Study Questions on a Minibinder for an Archaeal Winged Helix-Turn-Helix Regulator

The surface this binder covers is mostly greasy and helical, with a few charged side chains around it. It belongs to a winged helix-turn-helix transcriptional regulator from Archaea, a member of a family of DNA-binding proteins; the sequence shown may be only one domain.

Target sequence: MKVEDFETAFERILGMRESSLKVLVYILVRGGRVTPKEIVDETGLSQNSVWKAVRRLEAAGVIRSVERGSYEANYGFILALLLLKLQRIAKVVGEGGVGQE

In the starting complex, the target offers Tyr75, Phe77, Ile78, Leu79, Leu82, Leu83, Leu86, Ile89 and Val93 as its main nonpolar contacts, while Lys85 and Arg64 add positive charge. The binder is a 93-residue minibinder that meets this surface largely with its helices 2, 3 and 4.

Starting binder, the first template: KEEQLEKLKKKVKNIKNPEDIEEAFDALLLFILELEEAVDEGDEPKKELKDFIKELKKLMVKLGKFFIKSDGVSNKRNRNIIAKVLKEAEKNQ

Computed backbone of the complex, before any changes:
Amino acid sequence: MKVEDFETAFERILGMRESSLKVLVYILVRGGRVTPKEIVDETGLSQNSVWKAVRRLEAAGVIRSVERGSYEANYGFILALLLLKLQRIAKVVGEGGVGQE
Amino acid sequence: KEEQLEKLKKKVKNIKNPEDIEEAFDALLLFILELEEAVDEGDEPKKELKDFIKELKKLMVKLGKFFIKSDGVSNKRNRNIIAKVLKEAEKNQ
């Protein structure tokens, strides 16, 4: 996979719909293995929104199926995406230069 | 925020179990989002932003090396990309 593919996935995370971000944050804060049913019960999001979010997050690689119906965060992959985002921000800050402050 | 950053530094240094790792990730995610907002708004001095970025990068590299050696990354292709990203992050300092 190319670095550009990671950048695309990261932008999808930041630009994804509110439900997907809420679901991802829940999984990260909760930790461990979770089910879509638990996410519905704990977040109050609709069942349809949660299932759509889970499918999108899994397709992006930021969560993974552990067993049937159970998911966990792919922390290593998410960390790589965040590090790429951080490097992009660092470039913007550095390229913003003396003259743009 | 500096208090929260010091908590994260201690947490990464003393990772002992999966819950420590997950808490570190949550904090990193929030810091990255806050950093992006600060850069977009332009309110923070450039030096403070650069210093914050350097600290986050160091923490993320340490945590990423941990995950490469563990089973936190199951996809072989993703493991290779992560290793490349970490190596690149170390070079930029």

The structures and the binding effects described here are all calculated; none has been measured. "The template" means the best design so far, and each variant is compared with it.

Binder residue Glu36, in helix 2, and Val85, in helix 4, change together: Glu36 to Arg and Val85 to Thr. What happens to binding?

Prediction: affinity falls, and the template stays. In the template, Glu36 forms a salt bridge with target Lys85, and Val85 packs against target Leu83 and Leu84. The variant settles into no reliable pose, so its new contacts can't be read. Arg36 would put positive charge near Lys85, which may hurt, but the pair of swaps can't be separated.

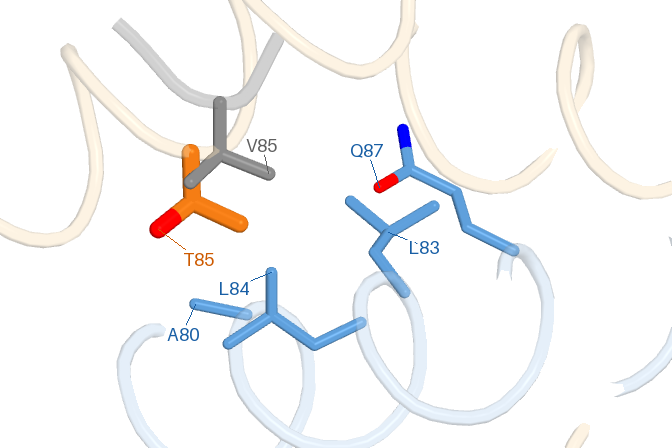
Close-up of Val85 to Thr, with the old side chain gray, the new one orange, and target residues Ala80, Leu83, Leu84 and Gln87 blue. In every panel, a dashed line is a polar contact in that particular model; some don't hold up in repeat predictions, and the text doesn't count them.

Two helix 2 positions change at once: Glu22 to Lys and Ile32 to Gln. How does the pair fare?

Prediction: affinity rises by a large margin, and both swaps join the template. Glu22 hydrogen-bonds to target Tyr75 and packs on it; Lys22 keeps the packing, and its side chain bonds to the backbone of Leu28 instead. Ile32 makes hardly any contact, whereas Gln32 packs on Ile13 and Leu82 and hydrogen-bonds to the backbone of Leu82. The new polar contacts may help, though this variant can't say which swap matters more.

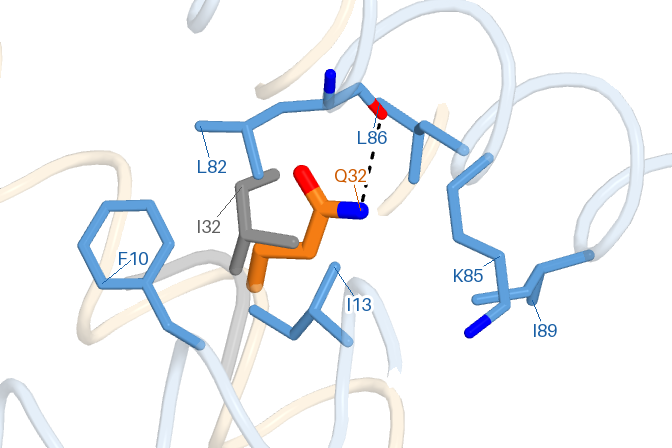
Close-up of Ile32 to Gln, with target residues Phe10, Ile13, Leu82, Lys85, Leu86 and Ile89.

In helix 3, Lys46 to Ile trades a long charged side chain for a nonpolar one. Does that matter?

Prediction: affinity is essentially unchanged, so the template keeps Lys46. The lysine packs on target Val93 and Gly97, while Ile46 only grazes Val93. Position 46 seems to carry little of the binding, since losing most of its contact costs nothing noticeable.

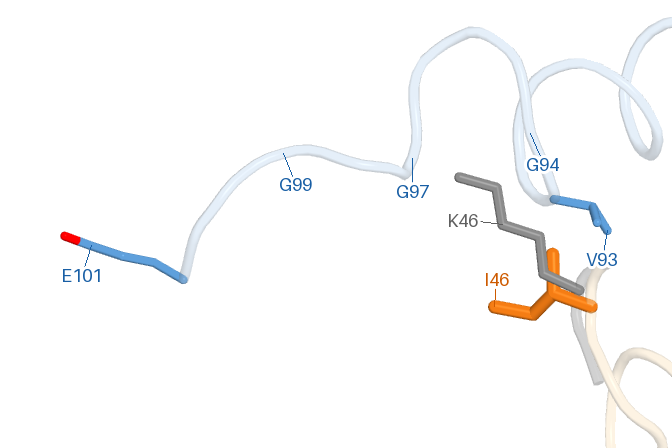
Close-up of Lys46 to Ile, with target residues Val93, Gly94, Gly97, Gly99 and Glu101.

Leu63, also in helix 3, becomes the larger, aromatic Tyr. What follows from Leu63 to Tyr?

Prediction: a large loss of affinity, and the template stands. Leu63 packs on target Leu79. With Tyr63 the modelled complex has no dependable arrangement, so there is no replacement contact to describe. The added bulk and the polar hydroxyl may both suit this nonpolar spot poorly.

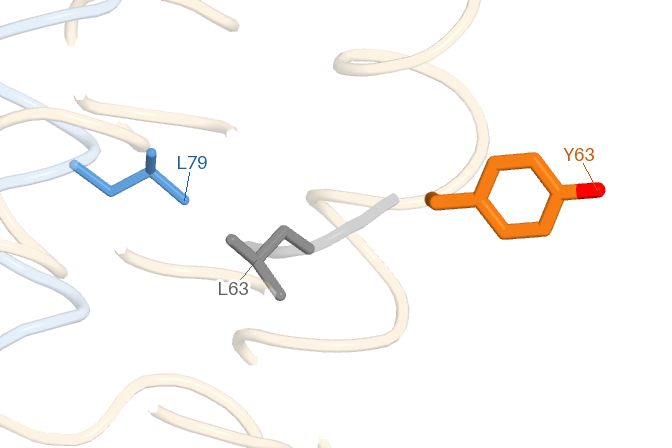
Close-up of Leu63 to Tyr, the variant laid onto the earlier design's pose, with target residue Leu79.

Asp26 sits in helix 2. What does the swap Asp26 to Phe do to binding?

Prediction: a plain gain in affinity, and Phe26 enters the template. Asp26 lies against target Met1 and Phe6; Phe26 keeps Phe6 and adds Leu28 and Val29, letting go of Met1. Nearby, Phe25 also picks up Phe10 and Leu28. A nonpolar aromatic ring is likely a better match than a charged group for these greasy neighbors.

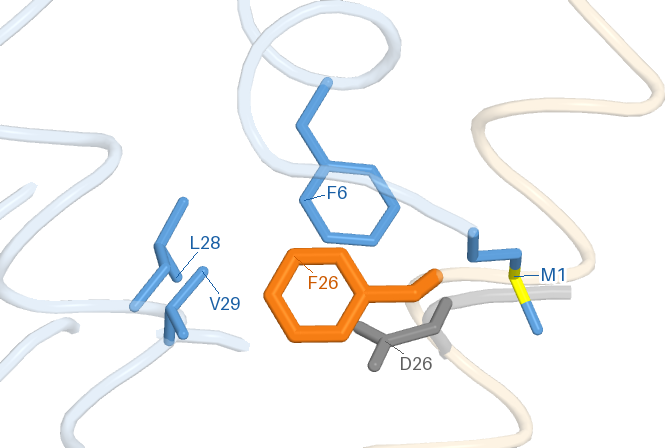
Close-up of Asp26 to Phe, with target residues Met1, Phe6, Leu28 and Val29.

Phe67, in helix 3, gains a single hydroxyl group through Phe67 to Tyr. Is so small a change felt?

Prediction: yes, affinity drops sharply, and Phe67 remains in the template. The phenylalanine packs on target Tyr75, Gly76 and Leu79. The Tyr67 variant gives no trustworthy pose, so its contacts are unknown. A polar hydroxyl in a nonpolar setting is one possible reason.

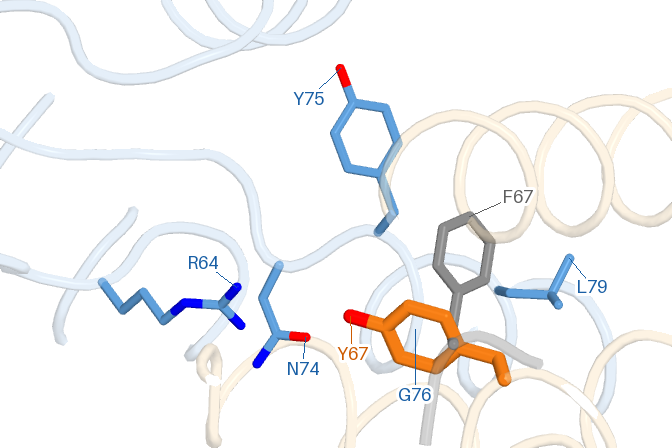
Close-up of Phe67 to Tyr, the variant laid onto the earlier design's pose, with target residues Arg64, Asn74, Tyr75, Gly76 and Leu79.

Helix 4 contributes Asn78. What if it shrinks, by the swap Asn78 to Ser?

Prediction: affinity barely moves, and the template is kept. Asn78 packs on target Phe77, while Ser78 gives that up and hydrogen-bonds to Asn74. One modest contact seems to stand in for another.

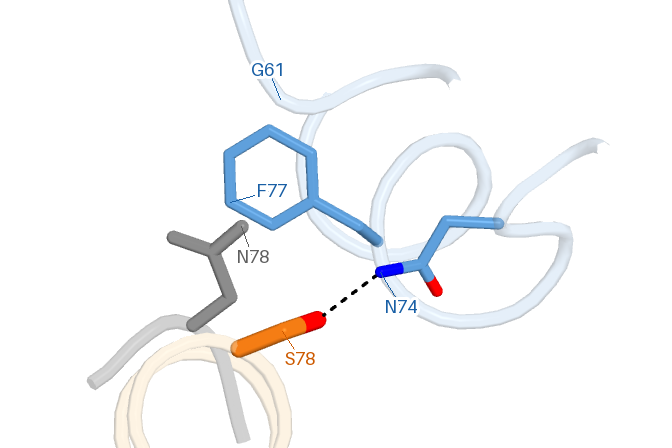
Close-up of Asn78 to Ser, with target residues Gly61, Asn74 and Phe77.

Gly64, in helix 3, has no side chain beyond a hydrogen. What does Gly64 to Ile bring?

Prediction: affinity rises, and Ile64 becomes part of the template. Gly64 only brushes target Leu79, but Ile64 packs on both Leu79 and Ala80. Some contacts elsewhere shift too: Met60 loses Leu79 and Leu86, while Leu56 gains Leu86. The likely benefit is new nonpolar surface facing nonpolar residues.

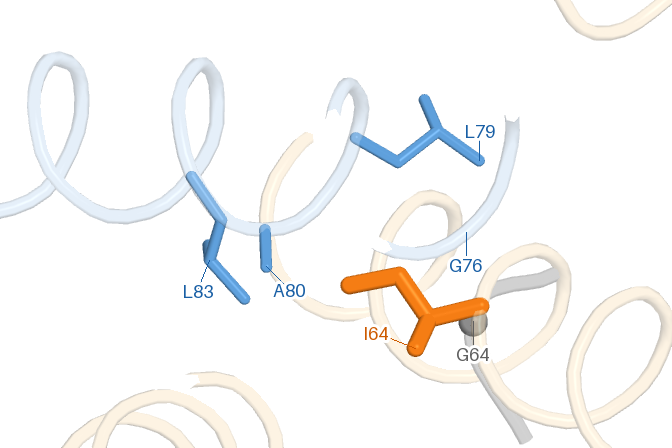
Close-up of Gly64 to Ile, with target residues Gly76, Leu79, Ala80 and Leu83.

Position 67 changes again, this time by Phe67 to Val, which removes the aromatic ring. How does the design respond?

Prediction: affinity falls, so the template retains Phe67. Of the three target residues the phenylalanine touches, Tyr75, Gly76 and Leu79, Val67 holds only Tyr75. A new salt bridge between binder Asp71 and target Arg64 doesn't make up the difference. The smaller side chain probably leaves too little contact.

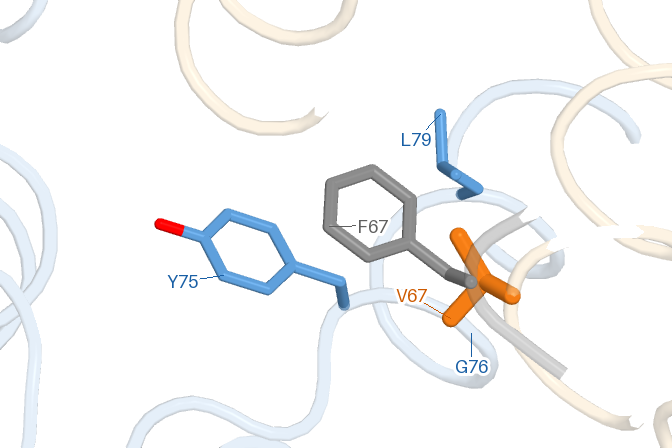
Close-up of Phe67 to Val, with target residues Tyr75, Gly76 and Leu79.

Ile64 to Val trims one carbon from helix 3. Does the template notice?

Prediction: it does, with a loss of affinity, and Ile64 stays. Ile64 packs on target Leu79 and Ala80, but Val64 reaches only Leu79. The missing contact fits the idea that size, as well as greasiness, counts here.

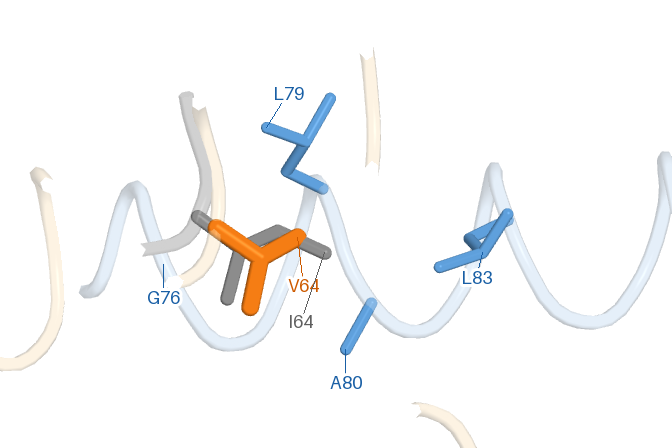
Close-up of Ile64 to Val, with target residues Gly76, Leu79, Ala80 and Leu83.

The same one-carbon trim is made in helix 4, by Ile81 to Val. Is the result the same?

Prediction: no, affinity holds about level, and the template is not replaced. Both Ile81 and Val81 pack on target Phe77. With that contact intact, the slightly smaller side chain appears sufficient.

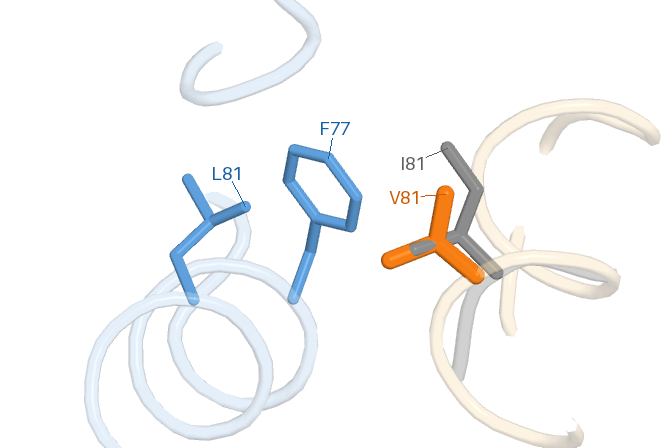
Close-up of Ile81 to Val, with target residues Phe77 and Leu81.

Glu37 to Lys reverses a charge in helix 2. What becomes of binding?

Prediction: almost nothing changes, and the template keeps Glu37. The glutamate forms a salt bridge with target Arg12; Lys37 loses it but still packs on Arg12. Although like charges would be expected to clash, this salt bridge seems to contribute little overall.

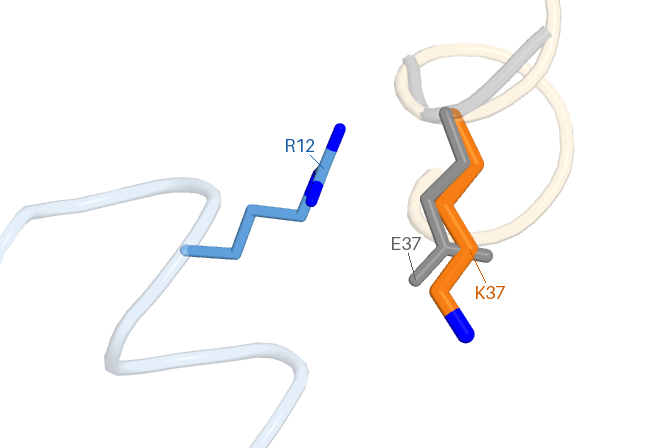
Close-up of Glu37 to Lys, with target residue Arg12.

Ile15 lies in a loop of the binder. What does Ile15 to Val do?

Prediction: affinity falls steeply, and the template is unchanged. Neither Ile15 nor Val15 has a lasting contact with the target. The salt bridge from Glu37 to target Arg12 disappears, but Glu37 to Lys removes it too at no clear cost. The contacts therefore leave this loss unexplained.

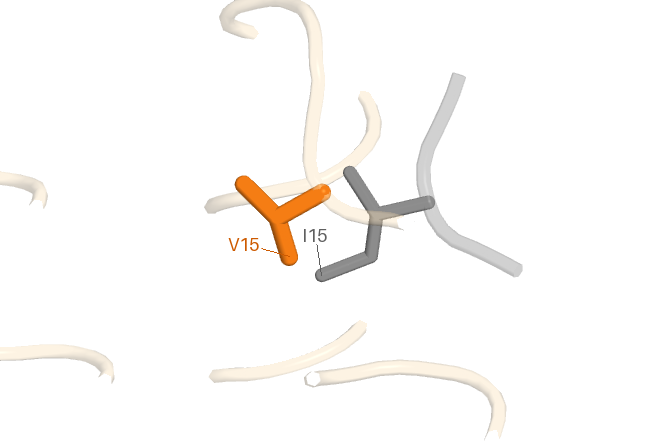
Close-up of Ile15 to Val, where no target residue is close enough to be drawn.

Pro18, in helix 2, and Met60, in helix 3, change together: Pro18 to Asp and Met60 to Ile. Where does affinity go?

Prediction: down, and the template is retained. Position 18 has no steady target contact before or after. Met60 packs on target Leu82 and Leu83, while Ile60 packs on Leu79 and Leu83. That exchange gives no obvious reason for the loss, and this variant can't assign it to either swap.

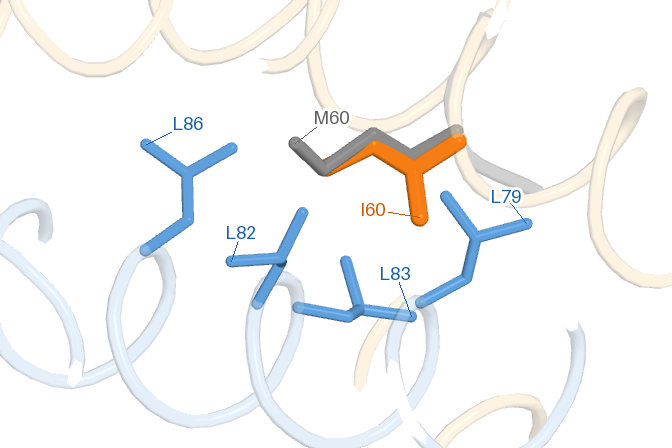
Close-up of Met60 to Ile, with target residues Leu79, Leu82, Leu83 and Leu86.

Helix 4 takes two swaps, Ile82 to Trp and Glu88 to Asn. Do they help or harm?

Prediction: they harm, with a large loss of affinity, and the template stays put. Ile82 packs on target Phe77, and Trp82 adds Gly76. Glu88 packs on Gln87, while Asn88 instead forms a hydrogen bond to Gln87 through its own backbone. Asn78 also loses its bond to the backbone of Gly61. Trp's bulk may be hard to fit, but the contacts don't settle the matter, nor do they separate the swaps.

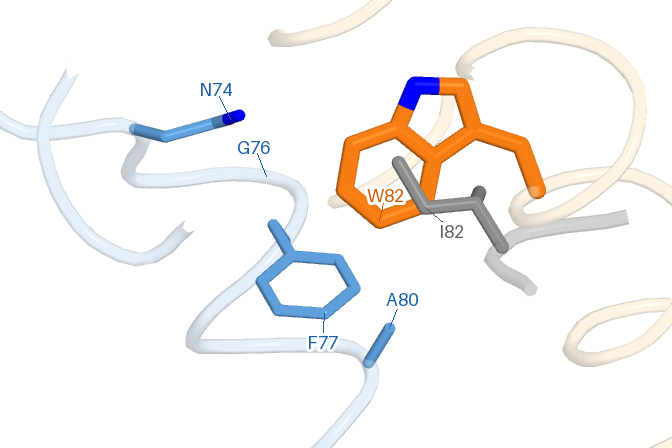
Close-up of Ile82 to Trp, with target residues Asn74, Gly76, Phe77 and Ala80.

Phe67 to Tyr is now tried in a template that carries Ile64. Does the new background alter the answer?

Prediction: affinity still falls, though less severely than before, and Phe67 remains. This time the pose is readable, and Tyr67 touches the same target residues as Phe67: Tyr75, Gly76 and Leu79. Since packing there survives, the cost may come from placing a polar hydroxyl against a greasy surface. Contacts from Gln32, Glu37 and Val39 are also lost.

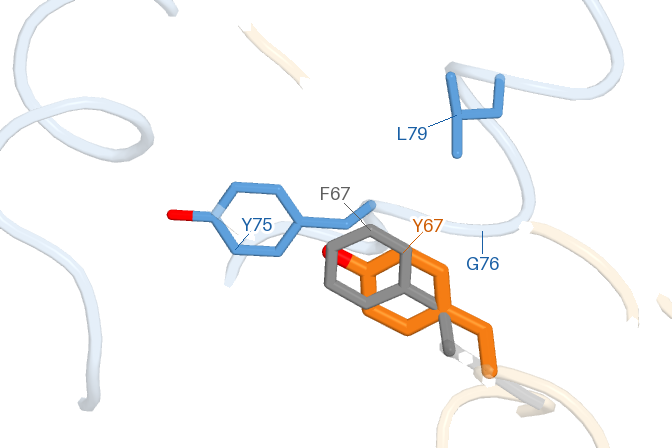
Close-up of Phe67 to Tyr, with target residues Tyr75, Gly76 and Leu79.

Met60 to Ile returns, now paired with Lys57 to Ser; both positions are in helix 3. What is the outcome?

Prediction: affinity stays about where it is, and the template is kept. Lys57 packs on target Leu83 and Leu86, which Ser57 scarcely reaches. Ile60 touches Leu79, Leu82, Leu83 and Leu86, more than Met60 does, and this may offset the lost lysine contacts. Ile60 is evidently tolerable in this pairing, which casts some suspicion on Asp18 in the earlier one without proving it.

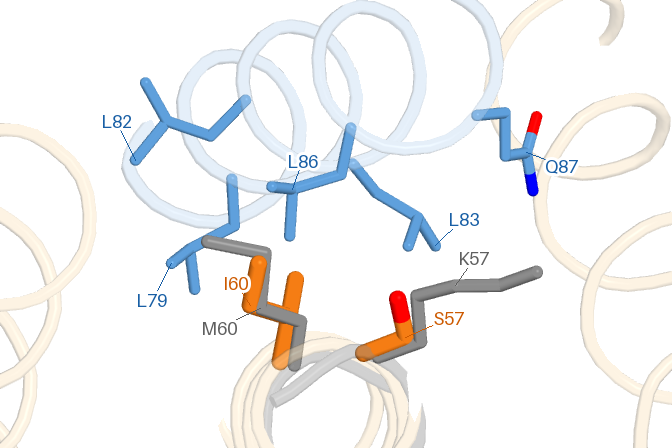
Close-up of Met60 to Ile and Lys57 to Ser, with target residues Leu79, Leu82, Leu83, Leu86 and Gln87.

Gln32 to Val puts a nonpolar side chain back into the middle of helix 2. What does this do?

Prediction: a large loss of affinity, and Gln32 stays in the template. Gln32 packs on target Ile13, Leu82 and Leu86 and hydrogen-bonds to the backbone of Leu82; Val32 keeps only the packing on Leu82. Glu36 also loses packing on Ile13 and Lys85. Val can't replace the side-chain hydrogen bond, a likely part of the cost.

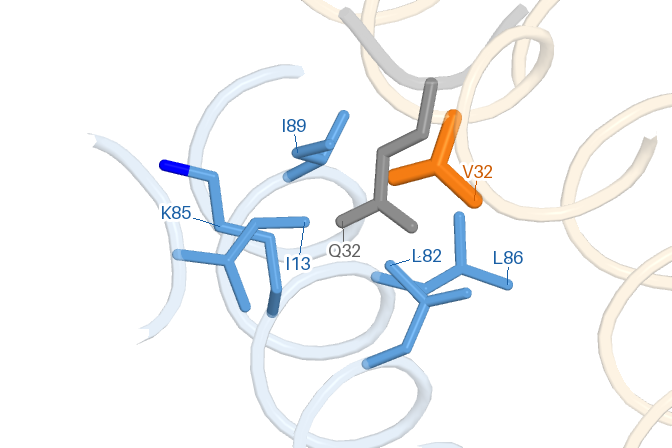
Close-up of Gln32 to Val, with target residues Ile13, Leu82, Lys85, Leu86 and Ile89.

The best design overall is thus the starting binder with Glu22 to Lys, Asp26 to Phe, Ile32 to Gln and Gly64 to Ile. Its predicted affinity is far above that of the start.

Best design: KEEQLEKLKKKVKNIKNPEDIKEAFFALLLFQLELEEAVDEGDEPKKELKDFIKELKKLMVKLIKFFIKSDGVSNKRNRNIIAKVLKEAEKNQ

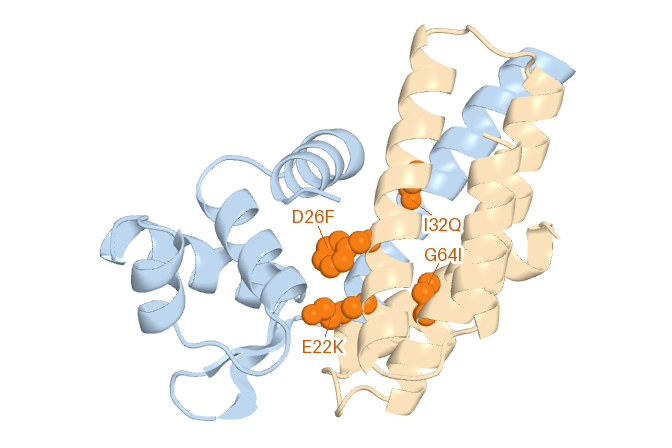
The whole final complex, target pale blue and binder pale orange, with the side chains that differ from the start shown as orange spheres.

What does this target want from a binder? The predictions favor nonpolar side chains of the right size facing its greasy helices. Position 67 wants Phe: Val loses contacts, and Tyr does worse in both backgrounds. Position 64 favors Ile over Val or Gly, position 63 favors Leu over Tyr, and position 26 favors Phe over Asp, near target Phe6, Leu28 and Val29.

Greasy is not always best, however. Position 32 favors Gln, which can both pack and hydrogen-bond to the backbone of Leu82. Lys22 arrives alongside Gln32, so its own share of the gain is unknown.

Positions 37, 46, 78 and 81 tolerate the single swaps tried. Ile15 is worth keeping, though the contacts don't say why. The predictions also advise against combining Arg36 with Thr85, Asp18 with Ile60, or Trp82 with Asn88, while leaving open which member of each pair does the damage. Above all, they caution against adding a hydroxyl at 63 or 67, or trimming the side chains at 64 and 67.